Engineer: What surface does the nanobody cover on this PilZ domain-containing protein from Nitrospirota? Numbering is sequential along each chain.

Target: MGFKRKHSRMDVGRSGQLQRGSLSASCTVLDVSESGMRIESRMFVKTGDSLQLTIDLGRGQALSCTIQPAHVRSPRFGAKITAITVENQERLTQILDERIQRQFSSR

Starting nanobody: QLQLVESGGGLVQAGGSMRLSCAASGFVLYYGMGWHRQAPGKQRELVAHIGAHSTDQDDSVKGRFTISRDNTKNTVYLQMNSLKVEDTAVYYCAALVFRGYDLYEYWGQGTQVTVSS

Modelled complex:
Amino acid sequence: MGFKRKHSRMDVGRSGQLQRGSLSASCTVLDVSESGMRIESRMFVKTGDSLQLTIDLGRGQALSCTIQPAHVRSPRFGAKITAITVENQERLTQILDERIQRQFSSR
Amino acid sequence: QLQLVESGGGLVQAGGSMRLSCAASGFVLYYGMGWHRQAPGKQRELVAHIGAHSTDQDDSVKGRFTISRDNTKNTVYLQMNSLKVEDTAVYYCAALVFRGYDLYEYWGQGTQVTVSS
Repeated sequence: MGFKRKHSRMDVGRSGQLQRGSLSASCTVLDVSESGMRIESRMFVKTGDSLQLTIDLGRGQALSCTIQPAHVRSPRFGAKITAITVENQERLTQILDERIQRQFSSR
Repeated sequence: QLQLVESGGGLVQAGGSMRLSCAASGFVLYYGMGWHRQAPGKQRELVAHIGAHSTDQDDSVKGRFTISRDNTKNTVYLQMNSLKVEDTAVYYCAALVFRGYDLYEYWGQGTQVTVSS
């Protein structure tokens, strides 16, 4: 048969902003999946918080969604996407596809 | 686990056509698939790839090779037209799959394509 190789390292993280009510803080989005993100930030968060996330995509574009921390190990936490518009879902899919394209092009 | 099986290779005369197939079992969302080839004494090279929203082919095969997919059969195809002797190689199917945050790369066993003059 064939074989498999795991590529678990993400490339350069993306800058973002977290907002909870009137509190705002910068963050780095370390990883993205279809339904979640891993984030590094100095904002104090706890499991179950509802946060607005905005990710800078470059070229004047941004992705916005609502997230909920699922597990926290400061300064990092994993979060689920709890609300996202159709437009922002397309932008999320483009991020994932870009990683696939980069992997093919690395040769 | 994802398994990839290539088929469709063989012997063909220059100027001819051939279609390669790569059947995947255990398909998951947001994966890309690509065809690579390796000629004797040369490094393996990417020929074409297809993602969720995009396709691309290497410049040396643009206009001659077309990659496509049939998600109902979990199969990716490489249609090769106007074949040249320099296209002779072992062709490998590769898949890139997200499982959570990790990206996995799976390879088939390869299929020989021989183009005779």

Analyst: It covers the basic N-terminal strand, a neighboring patch of sheet and one face of the C-terminal helix. Every structure and binding effect here is computed, not measured.

Engineer: Round one makes nanobody substitutions V28P, F98L and L103I. V28 has no steady contact, F98 touches target L96, R99 and I100, and L103 lies against that helix while pairing backbones with target H7.

Analyst: Predicted affinity is higher, making this the incumbent, the design we build on. I103 keeps the helix contacts but pairs with target K6, L98 retains only target L96, and binder S54 loses its hydrogen bond to target Q101. The shifted pairing may help, though no substitution is isolated.

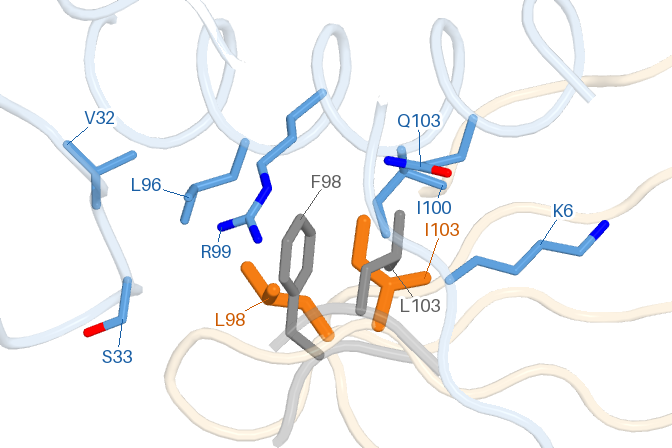
L103I and F98L near target K6, L96 and I100, with old side chains gray, new ones orange and target residues blue. Only one of the repeated predictions is pictured each time, with dashes for its possible hydrogen bonds; only those that persist from model to model count as bonds in the text.

Engineer: What about G51S, A52L and Y106R? G51 grazes target D97 and Q101, A52's backbone hydrogen-bonds to that aspartate, and Y106 brushes target F3.

Analyst: The variant is far inferior by the score, with no reliable placement. Larger CDR2 residues may crowd the helix.

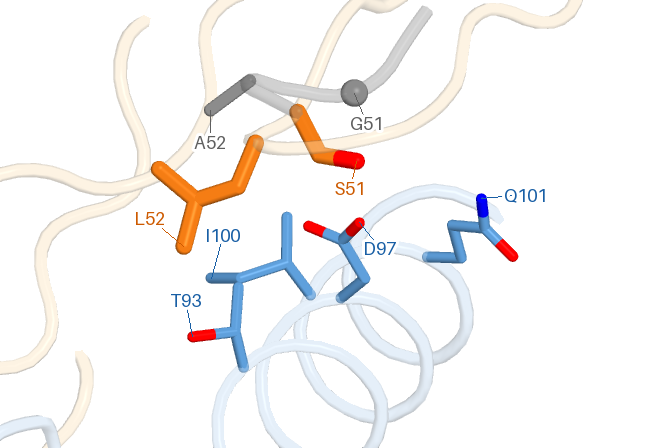
G51S and A52L near target D97 and Q101.

Engineer: And Y30K with Y101W? Y30 rests on target T93 and L96. Y101 contacts target D31 to S33 and G36 to R38, hydrogen-bonding to the M37 backbone.

Analyst: It underperforms badly in silico, and its pose is uncertain. Tryptophan may not fit the tyrosine's niche, and lysine gives up aromatic packing.

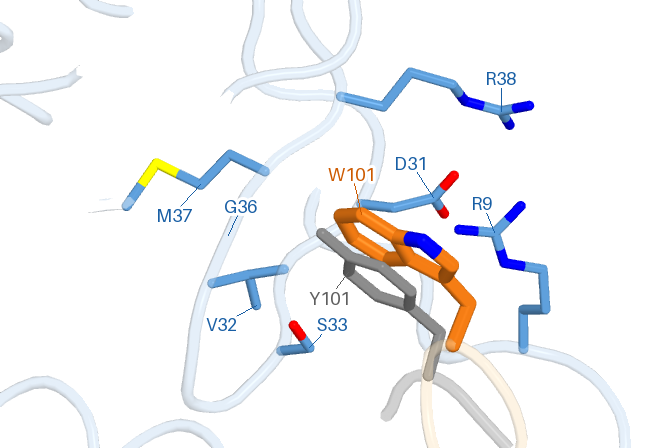
Y101W near target D31, M37 and R38.

Engineer: Y101F and Y106L alter that same sheet contact and the light touch on target F3. What happens?

Analyst: Predicted affinity is much lower, without a dependable structure. Phenylalanine lacks the hydroxyl that probably bonds to target M37, although Y106L may contribute.

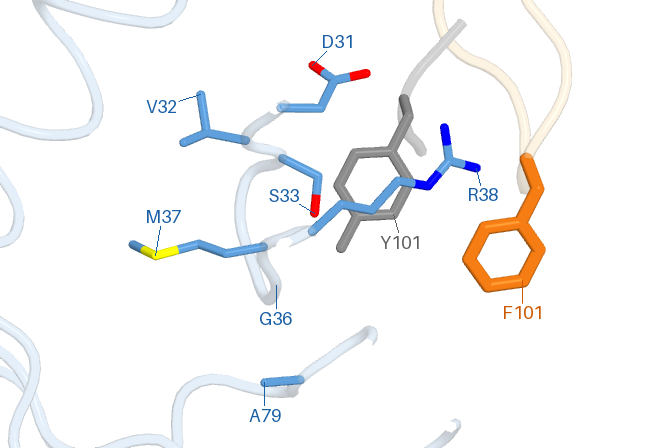
Y101F, overlaid on the earlier pose, near target V32 and M37.

Engineer: How do E105F and Y106A fare? E105 pairs backbones with target K4 and touches target K6, while Y106 skims target F3.

Analyst: They give a far poorer predicted binder with unresolved contacts. Losing an acid beside this basic strand could be costly.

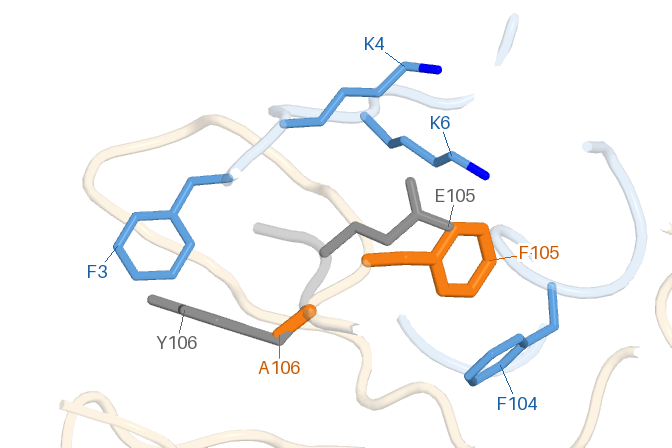
E105F and Y106A, overlaid on the earlier pose, near target F3, K4 and K6.

Engineer: Next are D102I and Y104G. Both old residues engage target R5, D102 by a salt bridge and Y104 by packing and a hydrogen bond.

Analyst: They are predicted to destabilize the complex greatly. No clear pose emerges, plausibly because both side-chain holds on that arginine disappear.

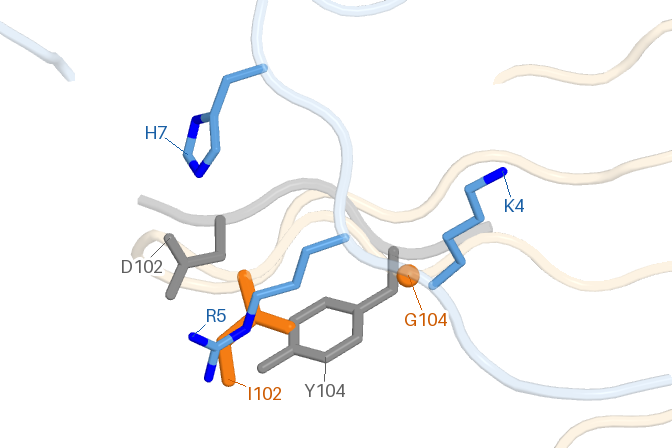
D102I and Y104G, overlaid on the earlier pose, near target R5.

Engineer: What of G51N and I103W? G51 sits by target D97 and Q101, and I103 bridges target K6 and the helix at R99, I100 and Q103.

Analyst: By the score, the pair is far inferior, and its placement is unsettled. Tryptophan may be too bulky between strand and helix.

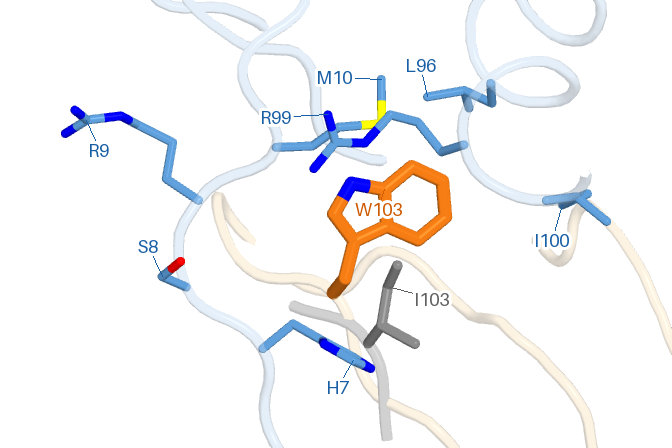
I103W near target H7, R99 and I100.

Engineer: Round eight combines Y30N, G32M and H49L. Y30 touches target T93 and L96, and G32 grazes target I100, Q101 and F104. H49 contacts those last two, hydrogen-bonding to the glutamine.

Analyst: Predicted affinity is far lower, with no trustworthy pose. Lost ring packing, crowding or the missing hydrogen bond could each matter.

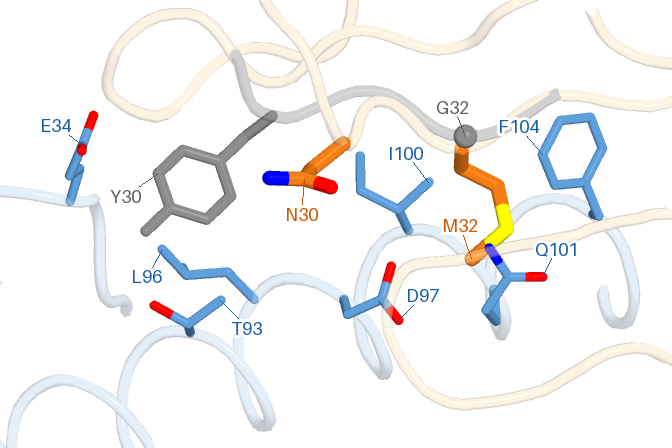
Y30N and G32M, overlaid on the earlier pose, near target T93, L96 and I100.

Engineer: And L29F, S54G and Y101V? L29 brushes target E34, S54 brushes target D97, and Y101 covers the sheet.

Analyst: The trio strongly underperforms in silico and cannot be placed reliably. Valine probably cannot span the surface that tyrosine covers.

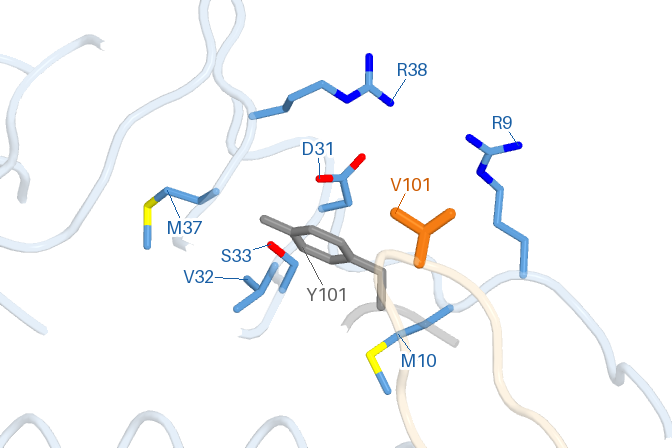
Y101V near target V32, M37 and R38.

Engineer: Y30R, L98V and D102Y change two residues touching target L96, plus the salt bridge to target R5. The result?

Analyst: A much poorer predicted binder, of uncertain geometry. Weaker nonpolar packing and a lost charge pair are both plausible causes.

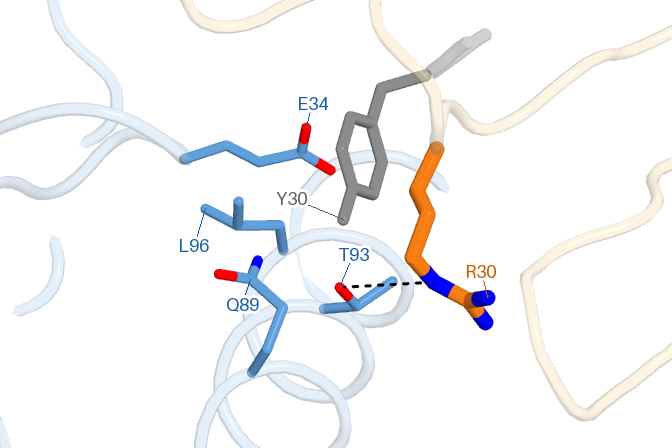
Y30R near target E34, T93 and L96.

Engineer: How about M33E and H49Y? M33 skims target F104, while H49 contacts that ring and bonds to target Q101.

Analyst: This is far inferior by the score, and no firm pose results. A charge beside the aromatic ring may be unfavorable, and tyrosine may overfill histidine's space.

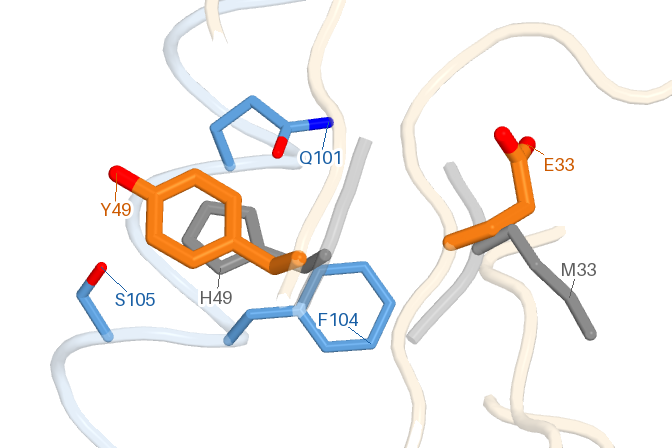
H49Y and M33E, overlaid on the earlier pose, near target Q101 and F104.

Engineer: G34L comes alone. The glycine only just reaches target F104.

Analyst: It is predicted to destabilize the complex severely, leaving no credible arrangement. There is probably no room for leucine, either against the target or within the nanobody.

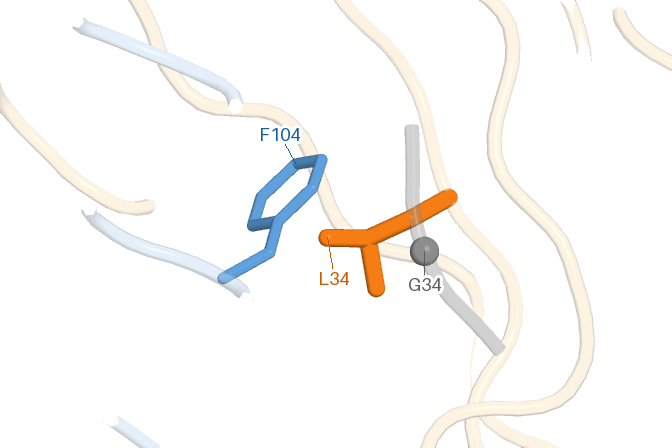
G34L near target F104.

Engineer: Then G32W, A52M and I103Y? All three face the helix: G32 lightly, A52 through its backbone bond to target D97, and I103 by packing.

Analyst: Predicted affinity is much lower, and the new contacts are unclear. Three enlargements together may hold the helix away.

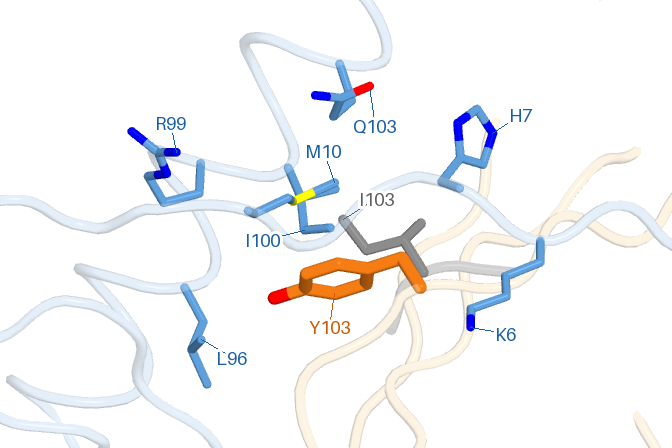
I103Y near target K6, R99 and I100.

Engineer: Round fourteen makes Q57Y and Y104F. Q57 has no steady partner, and Y104 lies against target R5 and hydrogen-bonds to it.

Analyst: This outperforms the incumbent in silico and replaces it. Binder F104 now meets target F3 and K4, binder Y106 gains target M1, and Y57 makes no lasting contact. A ring without a hydroxyl may better suit the strand's phenylalanine and the nonpolar stems of its basic residues.

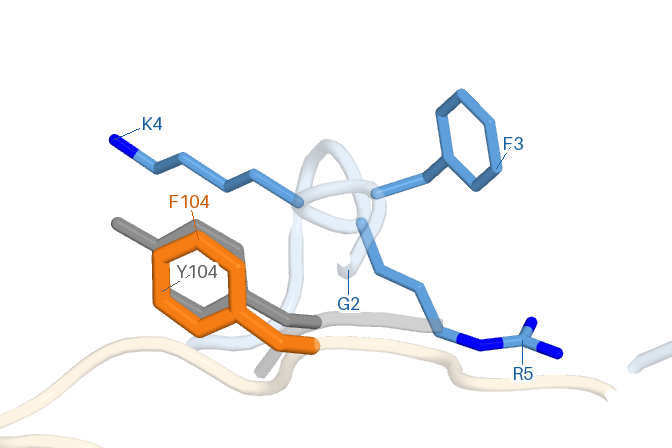
Y104F near target F3, K4 and R5.

Engineer: What does F104Y alone do, restoring the hydroxyl to the ring that touches target F3 and K4?

Analyst: It is far inferior by the score. The tyrosine returns to target R5, binder Y30 loses its target E34 contact and T93 hydrogen bond, and binder I103 leaves target S8. Since Y57 is unchanged, this isolates the benefit of phenylalanine, which stays.

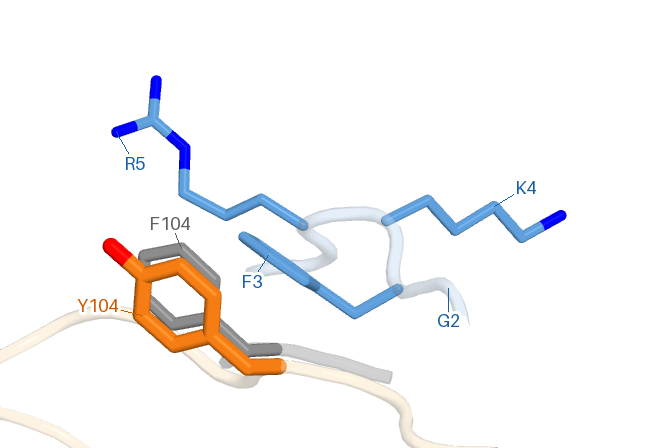
F104Y near target F3, K4 and R5.

Engineer: And G32A, L96A and Y101F? G32 grazes the helix, binder L96 rests on target I100, Q103 and F104, and Y101 bonds to target M37.

Analyst: They make a far poorer predicted binder with no settled pose. Trimming leucine probably costs helix packing, and the tyrosine's hydroxyl is again missing, but the effects are inseparable.

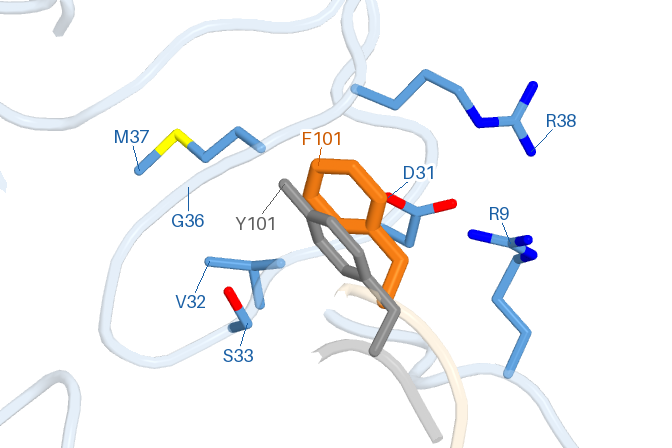
Y101F near target V32, G36 and M37.

Engineer: What about Y30H? In this incumbent, Y30 touches target E34, T93 and L96 and hydrogen-bonds to target Q89 and T93.

Analyst: Predicted affinity is far lower, and placement becomes unreliable. Histidine likely lacks the reach to combine that packing and bonding, consistent with the other replacements here.

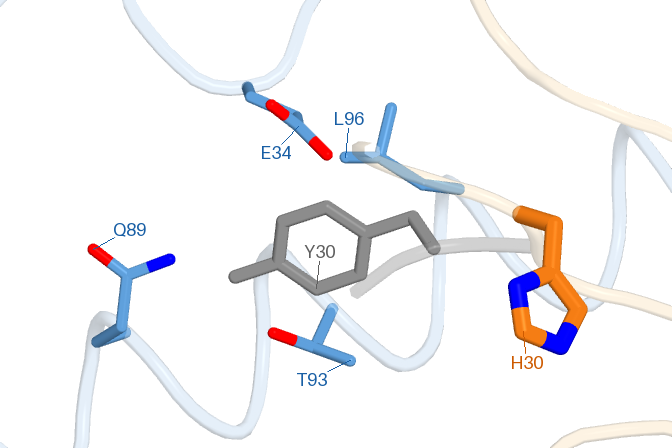
Y30H, overlaid on the earlier pose, near target Q89, T93 and L96.

Engineer: And L29K, where the leucine merely brushes target E34?

Analyst: It is superior by the score and becomes the incumbent. K29 has no steady target contact, and binder I103 loses target S8, so contacts don't explain the gain. Lysine may simply suit an exposed position.

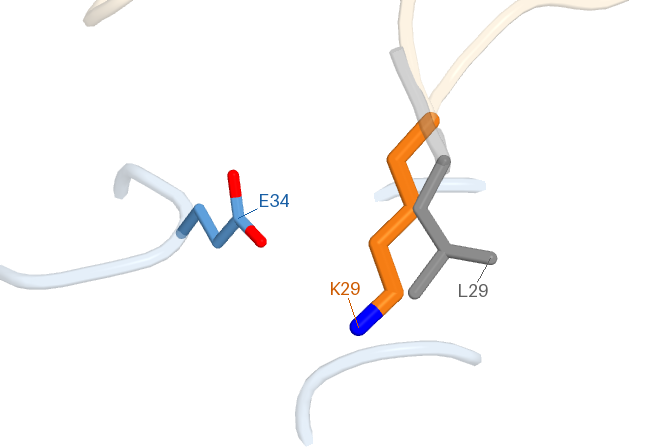
L29K near target E34.

Engineer: How do Y31F, G100Q and E105S fare? Y31 skims target I100, G100 skims target S33, and E105 pairs backbones with target K4.

Analyst: They underperform heavily in silico. F31 and Q100 remain marginal contacts, S105 pairs with target R5 and bonds to target H7, and binder Y30 loses target L96. The shifted pairing or lost negative charge may be responsible.

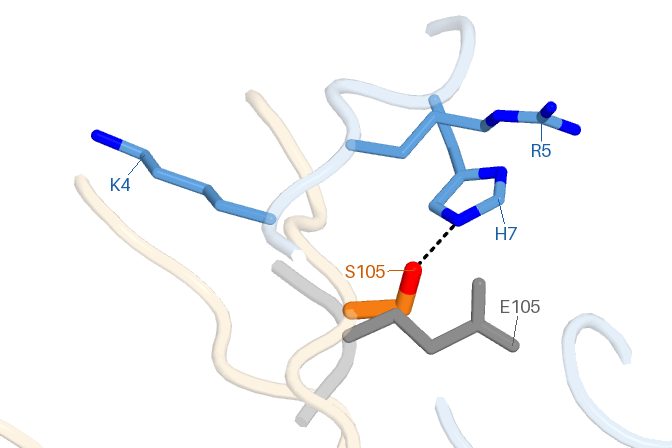
E105S near target K4, R5 and H7.

Engineer: Which design leads overall?

Analyst: The round eighteen incumbent, carrying V28P, L29K, Q57Y, F98L, L103I and Y104F. It is a far better predicted binder than the start, with moderate confidence in its modeled interface.

Its sequence: QLQLVESGGGLVQAGGSMRLSCAASGFPKYYGMGWHRQAPGKQRELVAHIGAHSTDYDDSVKGRFTISRDNTKNTVYLQMNSLKVEDTAVYYCAALVLRGYDIFEYWGQGTQVTVSS

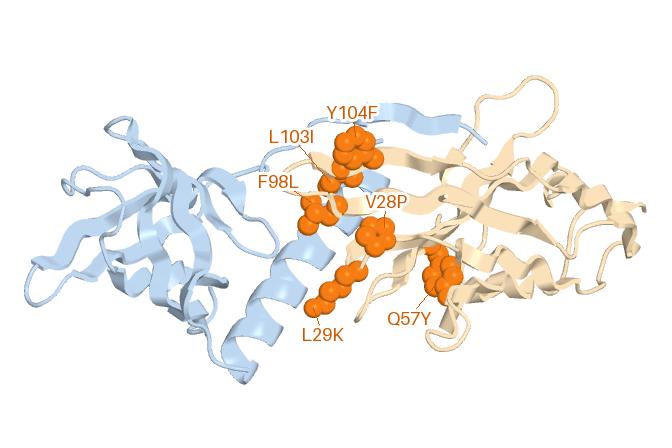
The final complex, with target pale blue, binder pale orange and side chains differing from the start as orange spheres.

Engineer: So what does this target want from a binder?

Analyst: The predictions favor a CDR3 that pairs backbones with the target's N-terminal strand through I103 and E105, with phenylalanine rather than tyrosine between them. They favor binder Y101 across the sheet and Y30 against the helix, each combining a ring with hydrogen bonding. Binder L96, L98 and I103 supply medium-sized nonpolar packing on that helix, while H49 and the A52 backbone bond to its polar residues. At peripheral position 29, lysine is preferred to leucine.

The clearest things to avoid are G34L, Y30H and F104Y. Enlarging binder positions 32, 51, 52 or 103, replacing Y101, or removing the acids at 102 and 105 also looks unfavorable, though that evidence comes only from combined substitutions.